# Nanobody against a MoaD/ThiS family protein, substitution by substitution

The target is a MoaD/ThiS family protein from Pyrodictiaceae; the sequence shown may be a single domain of it.

Target sequence: MNVLVNSNYYLRKLREGRLANINRQSQQDNTTIEVEVIGSLSAKLRTTKLVFSVKGRITVEELLALLANKLTSIFHNARPKPGILIFINGRDYRVYSKDELLGDRLKVVIIQVFHGG

Starting nanobody, numbered straight along the chain as shown: EVQLLESGGGLVQPGGSLRLSCAASGRTEFLLFMGWFRQAPGKGREFVATIVTGSGSTYYGDSVKGRFTISRDNSKNTAYLQMNSLRAEDTAVYYCAARSSLSDVVNRPELYKYWGQGTQVTVSS

Here is the predicted structure of the unmutated complex.
Amino acid sequence: MNVLVNSNYYLRKLREGRLANINRQSQQDNTTIEVEVIGSLSAKLRTTKLVFSVKGRITVEELLALLANKLTSIFHNARPKPGILIFINGRDYRVYSKDELLGDRLKVVIIQVFHGG
Amino acid sequence: EVQLLESGGGLVQPGGSLRLSCAASGRTEFLLFMGWFRQAPGKGREFVATIVTGSGSTYYGDSVKGRFTISRDNSKNTAYLQMNSLRAEDTAVYYCAARSSLSDVVNRPELYKYWGQGTQVTVSS
Repeated sequence: MNVLVNSNYYLRKLREGRLANINRQSQQDNTTIEVEVIGSLSAKLRTTKLVFSVKGRITVEELLALLANKLTSIFHNARPKPGILIFINGRDYRVYSKDELLGDRLKVVIIQVFHGG
Repeated sequence: EVQLLESGGGLVQPGGSLRLSCAASGRTEFLLFMGWFRQAPGKGREFVATIVTGSGSTYYGDSVKGRFTISRDNSKNTAYLQMNSLRAEDTAVYYCAARSSLSDVVNRPELYKYWGQGTQVTVSS
């Protein structure tokens, strides 16, 4: 539903196509973050996909801070709540070092794992 | 880059109140904690309070718990410190500080990357 209304810089670039030809290199220096919420968590959050664009490259710490600020119901302070898994480009976020600068296109997958039997 | 600007310091009698403000500008969307440290003459920086920008969760140093309240206006990227029941030992330069780091430790100044220039609070009879 809200891919077109994710209200971030990526979709705005399409409307500015004429200027984008001159500035494509600078816009690819920005980071595009696509967040997909999987399974029952998408129903609880009432969304399946969010798209953000931020200026420059970011670290895993900055990405998690952005997610914590945007998706407050699934975080406790800076950490995902118990049972929430977050993958960045196919890897669990915890395998990245805190100051590692991420690439310019990030695919984030958020999954809730249920506890118990 | 983030810049922090404190205001609201001054001279107050014991038992009085002051409210400090800290306005953040720049790449504020990545801040996770905004808070306050203070430094009395001849001492190191002491943790006062911090707030998680997204959830609004708050943390306080033991010496100020129950007397000080930290809050934040998300629309203005501004943190506030309401200081009540002030004592002479609260006299210090108060520094706004902010961080993006993921540590669960909230009270270590080395975890805060951004710092204001400080505002003087003097509690004197």

All structures and binding outcomes below are computed predictions; none of them has been measured.

## 1. D104P

The first candidate changes Asp104, in CDR3 of the binder, to proline. The starting design has no reliably predicted placement on the target, so there is no trustworthy list of what Asp104 touches.

Taken alone, the D104P variant is predicted to bind the target less tightly than the starting design, which therefore remains the best design so far. Pro104 has no dependable contacts either, so the interface can't explain the drop. One plausible factor is that proline removes a negative charge and stiffens the loop.

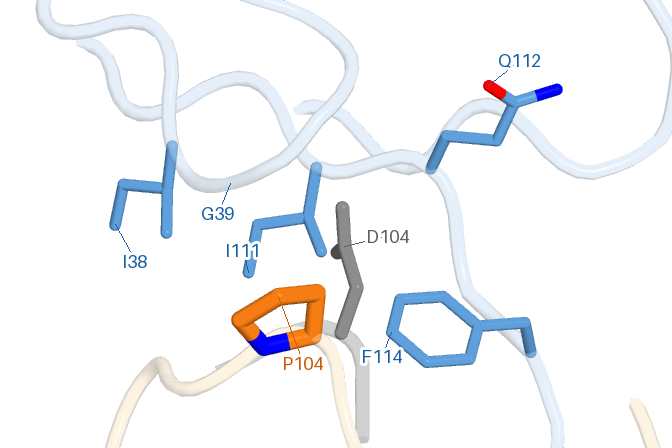
D104P close-up, with the old side chain in gray, the new one in orange and target residues, including Ile38, Ile111 and Phe114, in blue. The close-ups each come from a single predicted structure, whose polar contacts are dashed; some don't hold up in repeat predictions, and the text doesn't count them.

## 2. S55Y

Ser55 sits in CDR2 of the binder. This candidate swaps its small hydroxyl side chain for the large aromatic ring of tyrosine. Again, the contacts of the old residue are unknown.

When introduced into this binder, S55Y is predicted to impair binding to the target, and the starting design is kept. The new side chain can't be placed with confidence. Tyrosine is much bulkier than serine, so crowding is a possible reason, but no contact confirms it.

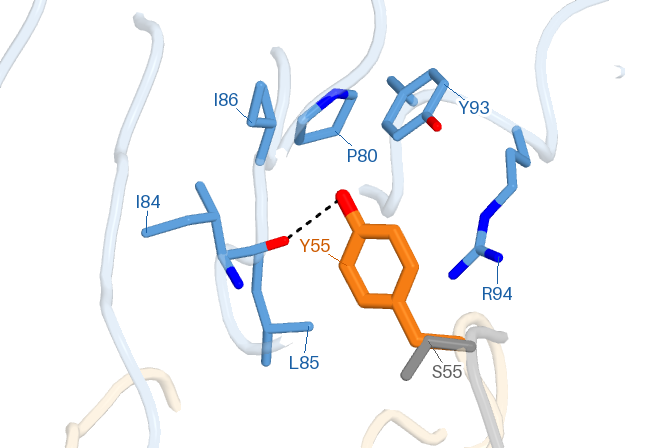
S55Y close-up, with Pro80, Ile84, Tyr93 and Arg94 among the target residues drawn.

## 3. S100F + D104G

Two CDR3 residues change together here: Ser100 becomes phenylalanine and Asp104 becomes glycine. Neither original residue has a known partner on the target at this stage.

It would seem that S100F + D104G leaves predicted affinity for the target lower, so neither substitution is carried forward. The pose is still unreliable. The pair adds a large ring at one position and removes a charge at the other, and either could be to blame; this candidate can't separate them.

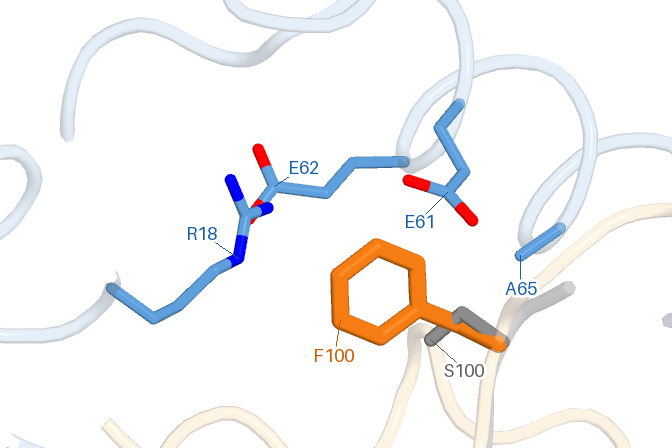
S100F close-up, with target residues Arg18, Glu61, Glu62 and Ala65 drawn.

## 4. T53Y

Back to CDR2, where Thr53 of the binder becomes tyrosine. Thr53 is small and carries a hydroxyl; tyrosine keeps a hydroxyl but puts it at the end of a big ring. What Thr53 touches can't yet be said.

The verdict on T53Y is reduced binding, as predicted, and the best design so far stays as it was. No reliable contacts appear for Tyr53. The added size may be the problem, though that is a guess from chemistry alone.

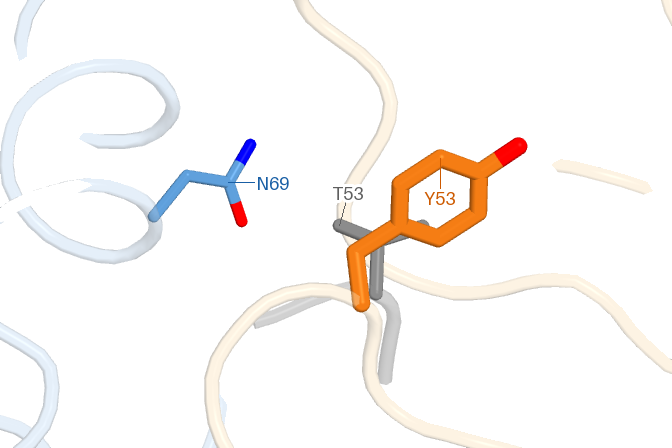
T53Y close-up, with target residue Asn69 drawn.

## 5. T53N

The same position gets a different side chain: Thr53 becomes asparagine, which is polar and far closer to threonine in size than tyrosine is. The starting contacts are as uncertain as before.

Taken alone, the T53N variant is also predicted to bind less tightly than the best design so far, and it is dropped. There is still no dependable pose, and nothing in the contacts explains the loss. Being polar and fairly small is evidently not enough to match threonine here, at least in the predictions.

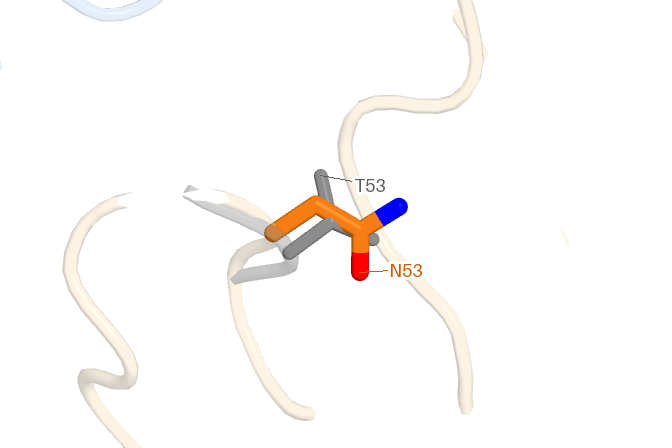
T53N close-up, in which no target residue is close enough to be drawn.

## 6. F33Y

Phe33, in CDR1 of the binder, becomes tyrosine. The ring stays and a hydroxyl is added. Any contacts of Phe33 are unknown.

When introduced into this binder, F33Y is predicted to improve binding to the target, and it becomes the best design so far. Tyr33 can now be placed, and it just grazes Asn77 of the target. A hydroxyl may suit a polar neighbor like asparagine better than a bare ring does, but so light a contact is thin evidence for the whole gain.

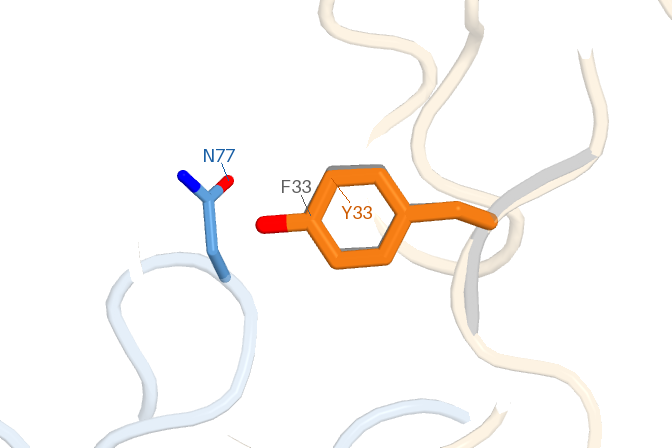
F33Y close-up, with target residue Asn77 drawn.

## 7. T53V

With Tyr33 in place, Thr53 can be read properly: it hydrogen-bonds to Asn69 of the target. This candidate makes it valine, which has nearly the same shape but no hydroxyl.

It would seem that T53V leaves predicted affinity for the target where it was, so the best design so far keeps Thr53. Val53 has only a slight contact with Asn69, and the hydrogen bond is gone. Since losing it costs nothing noticeable, that bond probably contributes little by itself.

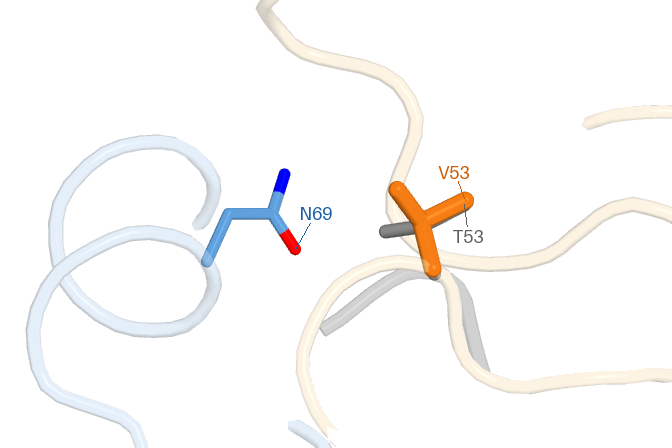
T53V close-up, with target residue Asn69 drawn.

## 8. F30L + L102T

This candidate pairs a CDR1 change with a CDR3 change. Phe30 of the binder lies against Val54, Ile58, Glu62 and Leu66 of the target, while Leu102 lies against Glu61, Leu64 and Ala78. Phe30 becomes leucine and Leu102 becomes threonine.

The verdict on F30L + L102T is improved binding, again as a prediction, and both substitutions are carried forward. Leu30 gives up Ile58 but keeps its other three neighbors. Thr102 keeps all of its packing and adds two hydrogen bonds to Glu61, one through its backbone and one through its side chain. Elsewhere, Arg27 gains a salt bridge with Glu62, and Ser100 now rests against Glu62 too. The new polar and charged contacts are a likely source of the gain, but the two substitutions can't be credited separately.

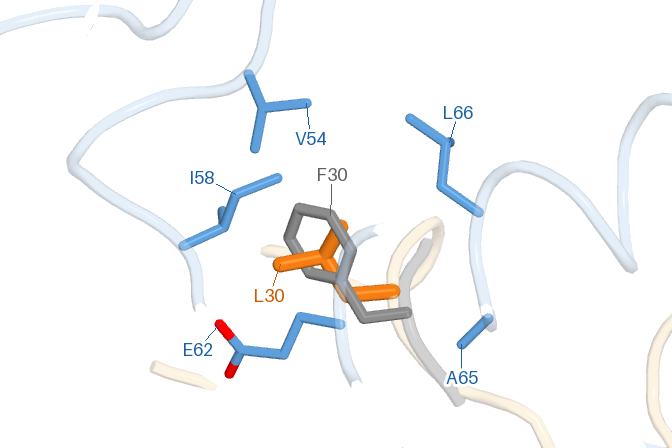
F30L close-up, with Val54, Ile58, Glu62, Ala65 and Leu66 of the target drawn.

## 9. T102L + D104S

Thr102 goes back to leucine, and Asp104, also in CDR3, becomes serine. Thr102 has the packing and the Glu61 hydrogen bonds just described; Asp104 forms a salt bridge with Arg79 of the target.

Together, T102L + D104S are predicted to bind the target less tightly than the best design so far, which is retained. Leu102 still packs against Leu64 and Ala78 but loses Glu61 entirely, and Ser104 makes only a faint contact with Arg79. An uncharged serine can't replace the salt bridge, so both changes remove something plausible, in unknown proportions.

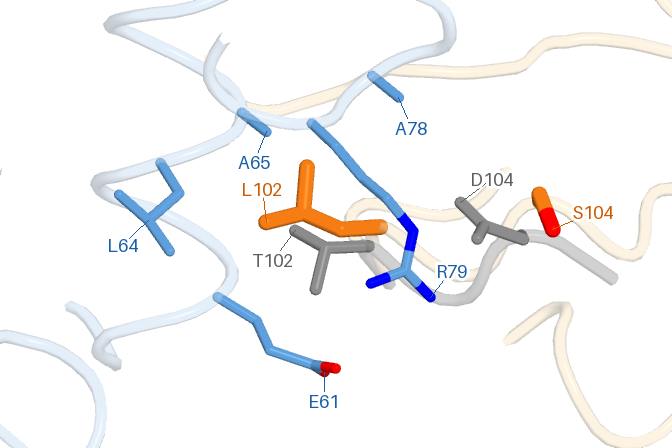
T102L + D104S close-up, with Glu61, Leu64, Ala78 and Arg79 among the target residues drawn.

## 10. L32G

Leu32 in CDR1 of the binder packs against Ala78 of the target. Here it becomes glycine, which has no side chain at all.

When introduced into this binder, L32G is predicted to impair binding severely, and Leu32 stays. The reliable pose disappears, so Gly32 has no contacts to report. Glycine both removes the packing and makes the loop more flexible, which may be why the placement falls apart.

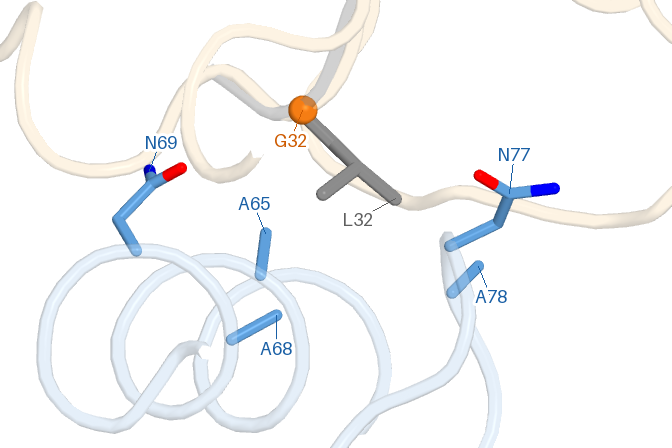
L32G close-up, with Ala65, Asn69, Asn77 and Ala78 among the target residues drawn.

## 11. G54D

Gly54 in CDR2 of the binder makes a hydrogen bond to Asn69 through its backbone. This candidate turns it into aspartate, adding a side chain and a negative charge.

It would seem that G54D leaves predicted affinity for the target much lower, and the best design so far is unchanged. No dependable pose survives. A likely reading is that there is little room for a charged side chain where glycine comes up to the target.

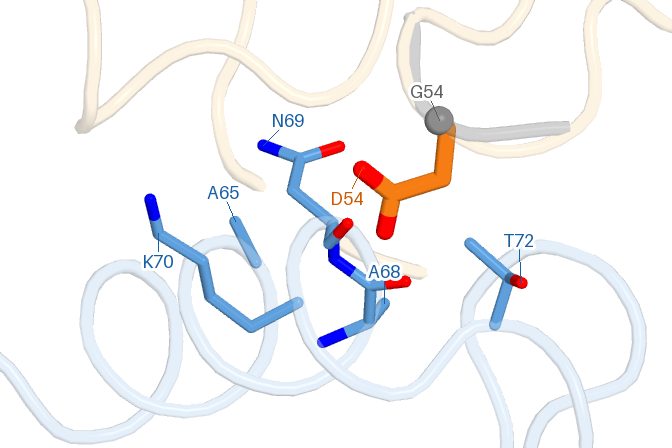
G54D close-up, with Ala65, Asn69, Lys70 and Thr72 among the target residues drawn.

## 12. L30Q + S101Y

Leu30 in CDR1 packs against Val54, Glu62 and Leu66 of the target; Ser101 in CDR3 only brushes Glu61. They become glutamine and tyrosine.

The verdict on L30Q + S101Y is strongly reduced predicted binding, and neither is carried forward. The confident placement is lost. Glutamine is a poorer match than leucine for greasy Val54 and Leu66, and tyrosine is much larger than serine, but the blame can't be divided between them.

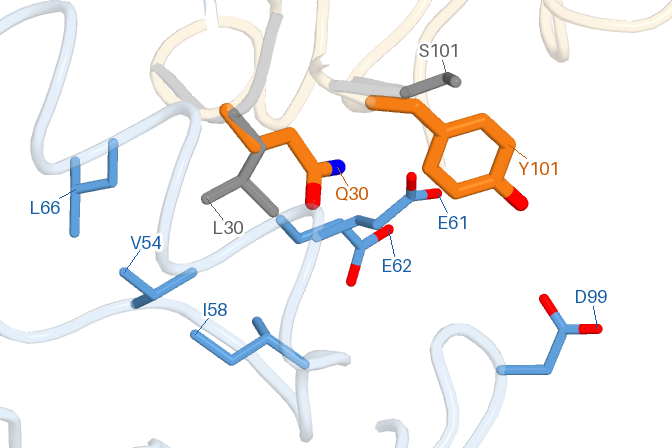
L30Q + S101Y close-up, with Val54, Glu61, Glu62 and Leu66 among the target residues drawn.

## 13. S100R

Ser100 in CDR3 of the binder packs against Glu62. Arginine replaces it, bringing a long side chain and a positive charge toward an acidic residue.

Taken alone, the S100R variant is predicted to bind the target far less tightly than the best design so far, so Ser100 remains. No reliable contacts are left. On charge alone, arginine might look attractive beside Glu62; its length is the more likely trouble.

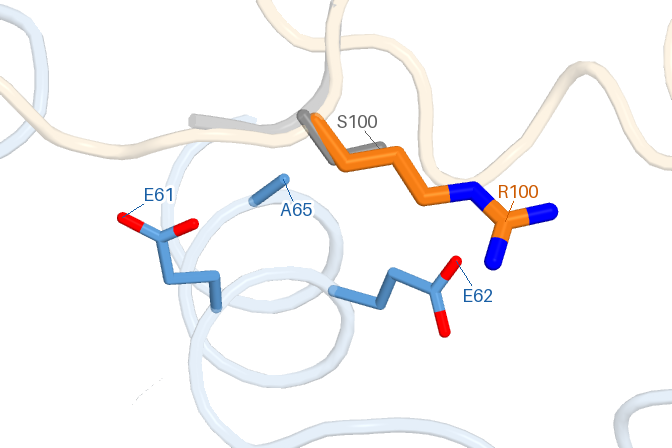
S100R close-up, with target residues Glu61, Glu62 and Ala65 drawn.

## 14. S100T + S101K

Two neighboring CDR3 serines change: Ser100, which packs against Glu62, becomes threonine, and Ser101, which brushes Glu61, becomes lysine.

When introduced together, S100T + S101K are predicted to impair binding to the target by a wide margin, and the best design so far holds. Again the pose is no longer dependable. Lysine is long and threonine only slightly bigger than serine, but without the single variants this stays an open question.

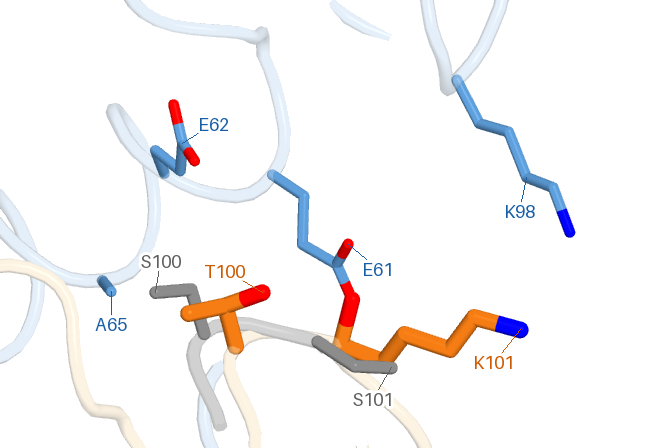
S100T + S101K close-up, with target residues Glu61, Glu62, Ala65 and Lys98 drawn.

## 15. L32A

Leu32 comes up again, still packed against Ala78 of the target. This time it becomes alanine, which keeps a small methyl group.

It would seem that L32A leaves predicted affinity for the target much higher, and it becomes the best design so far. Ala32 itself touches Ala65 and Ala78 only lightly. Meanwhile, Thr102 gains a backbone hydrogen bond to Arg79. A smaller side chain may let the loops settle closer, though the listed contacts don't fully account for so large a gain.

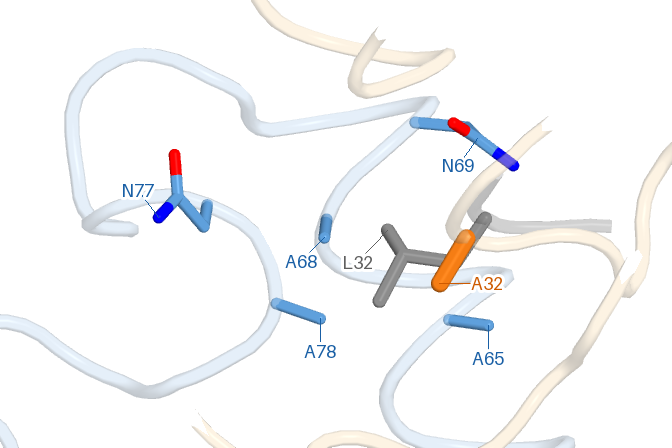
L32A close-up, with Ala65, Asn69, Asn77 and Ala78 among the target residues drawn.

## 16. R27G

Arg27 in CDR1 of the binder is busy: its side chain hydrogen-bonds to the backbone of Lys55 and Arg57, packs against Lys55 and forms a salt bridge with Glu62. Glycine replaces it.

The verdict on R27G is severely reduced binding, according to the prediction, so Arg27 is kept. The reliable pose vanishes. Glycine can supply neither the charge nor the reach of arginine, which is probably enough to explain the loss.

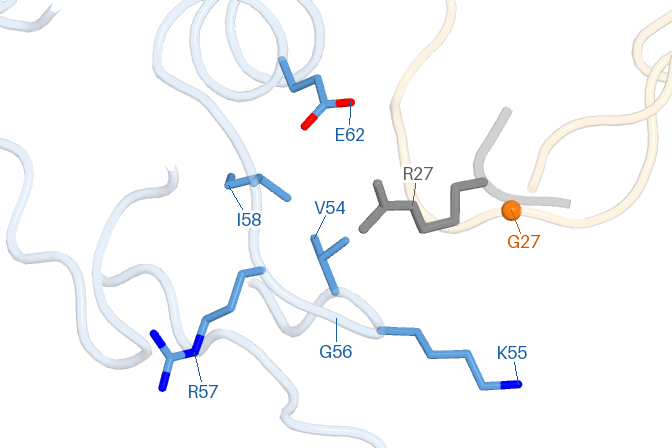
R27G close-up, with Val54, Lys55, Arg57 and Glu62 among the target residues drawn.

## 17. S55T + S100N

Ser55 in CDR2 of the binder lightly touches Thr72 and Asn77, and Ser100 in CDR3 packs against Glu62. They become threonine and asparagine, both modestly larger and still polar.

Together, S55T + S100N are predicted to bind the target about as tightly as the best design so far, which is left as it is. Thr55 adds a faint touch to Phe75, Asn100 still packs against Glu62, and Tyr59 of the binder now packs against Asn77. These small additions bring no visible benefit, perhaps because they are so slight.

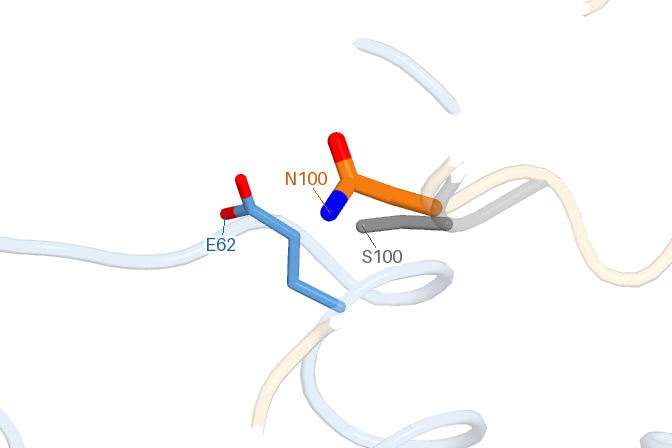
S100N close-up, with target residue Glu62 drawn.

## 18. S57G

Ser57 in CDR2 of the binder barely reaches Asn77 of the target. Glycine removes its side chain.

When introduced into this binder, S57G is predicted to have no effect on binding to the target, and Ser57 stays. Gly57 has no steady contact with the target. Little was touching before, so there was probably little to lose.

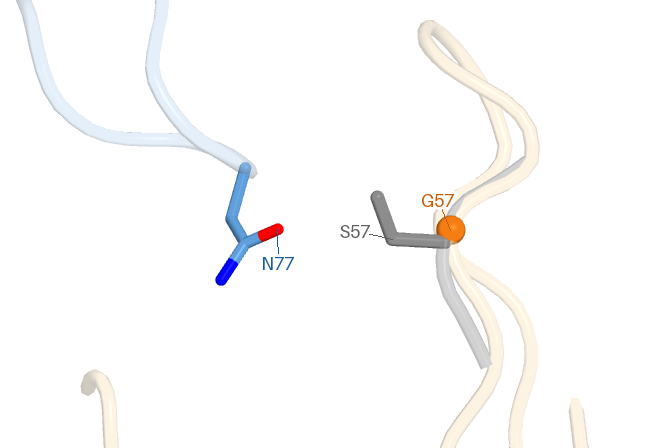
S57G close-up, with target residue Asn77 drawn.

## The best design overall

The best design is the one reached with L32A. It carries F30L, L32A, F33Y and L102T, and it is predicted to bind far better than the starting nanobody, with a confidently placed interface.

Final nanobody: EVQLLESGGGLVQPGGSLRLSCAASGRTELLAYMGWFRQAPGKGREFVATIVTGSGSTYYGDSVKGRFTISRDNSKNTAYLQMNSLRAEDTAVYYCAARSSTSDVVNRPELYKYWGQGTQVTVSS

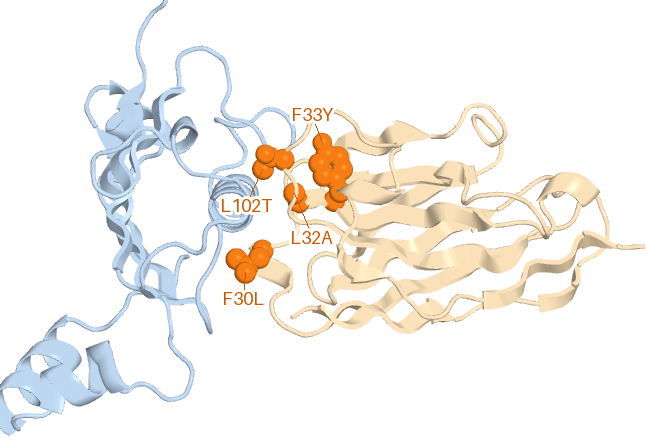
The whole final complex, with the target in pale blue, the binder in pale orange and the side chains that differ from the start as orange spheres.

## What this target wants from a binder

The predictions favor a binder that answers the target's charges and keeps its loops compact. At position 27, they favor arginine, which reaches Glu62 and the backbone of Lys55 and Arg57; glycine there is costly. At position 104, aspartate pairs with Arg79. Every candidate lacking it does worse, although only D104P tests the position by itself.

Position 30 sits by Val54 and Glu62, where a greasy side chain such as leucine looks suitable. Glutamine came with a large loss, but alongside S101Y. At position 102, threonine combines packing on Leu64 and Ala78 with hydrogen bonds to Glu61. It looks better than leucine, with the caution that both comparisons included a second substitution.

Size matters most clearly at position 32: alanine is strongly favored over leucine, and glycine is strongly disfavored. Tyrosine is preferred to phenylalanine at 33. Glycine should stay at 54, where its backbone meets Asn69 and aspartate does serious harm.

At position 100, beside Glu62, serine works and asparagine seems tolerated, while arginine is very unfavorable despite its charge. Large side chains at 101 are a risk, though never tested alone. At 53, threonine and valine look equivalent, while tyrosine and asparagine did worse in the starting design.

Positions 55 and 57 are more forgiving: small changes there appear neutral, but tyrosine at 55 is disfavored. For further designs, the predictions favor protecting Arg27, Gly54 and Asp104, keeping residue 32 small without going to glycine, and avoiding bulk where CDR3 meets Glu61 and Glu62.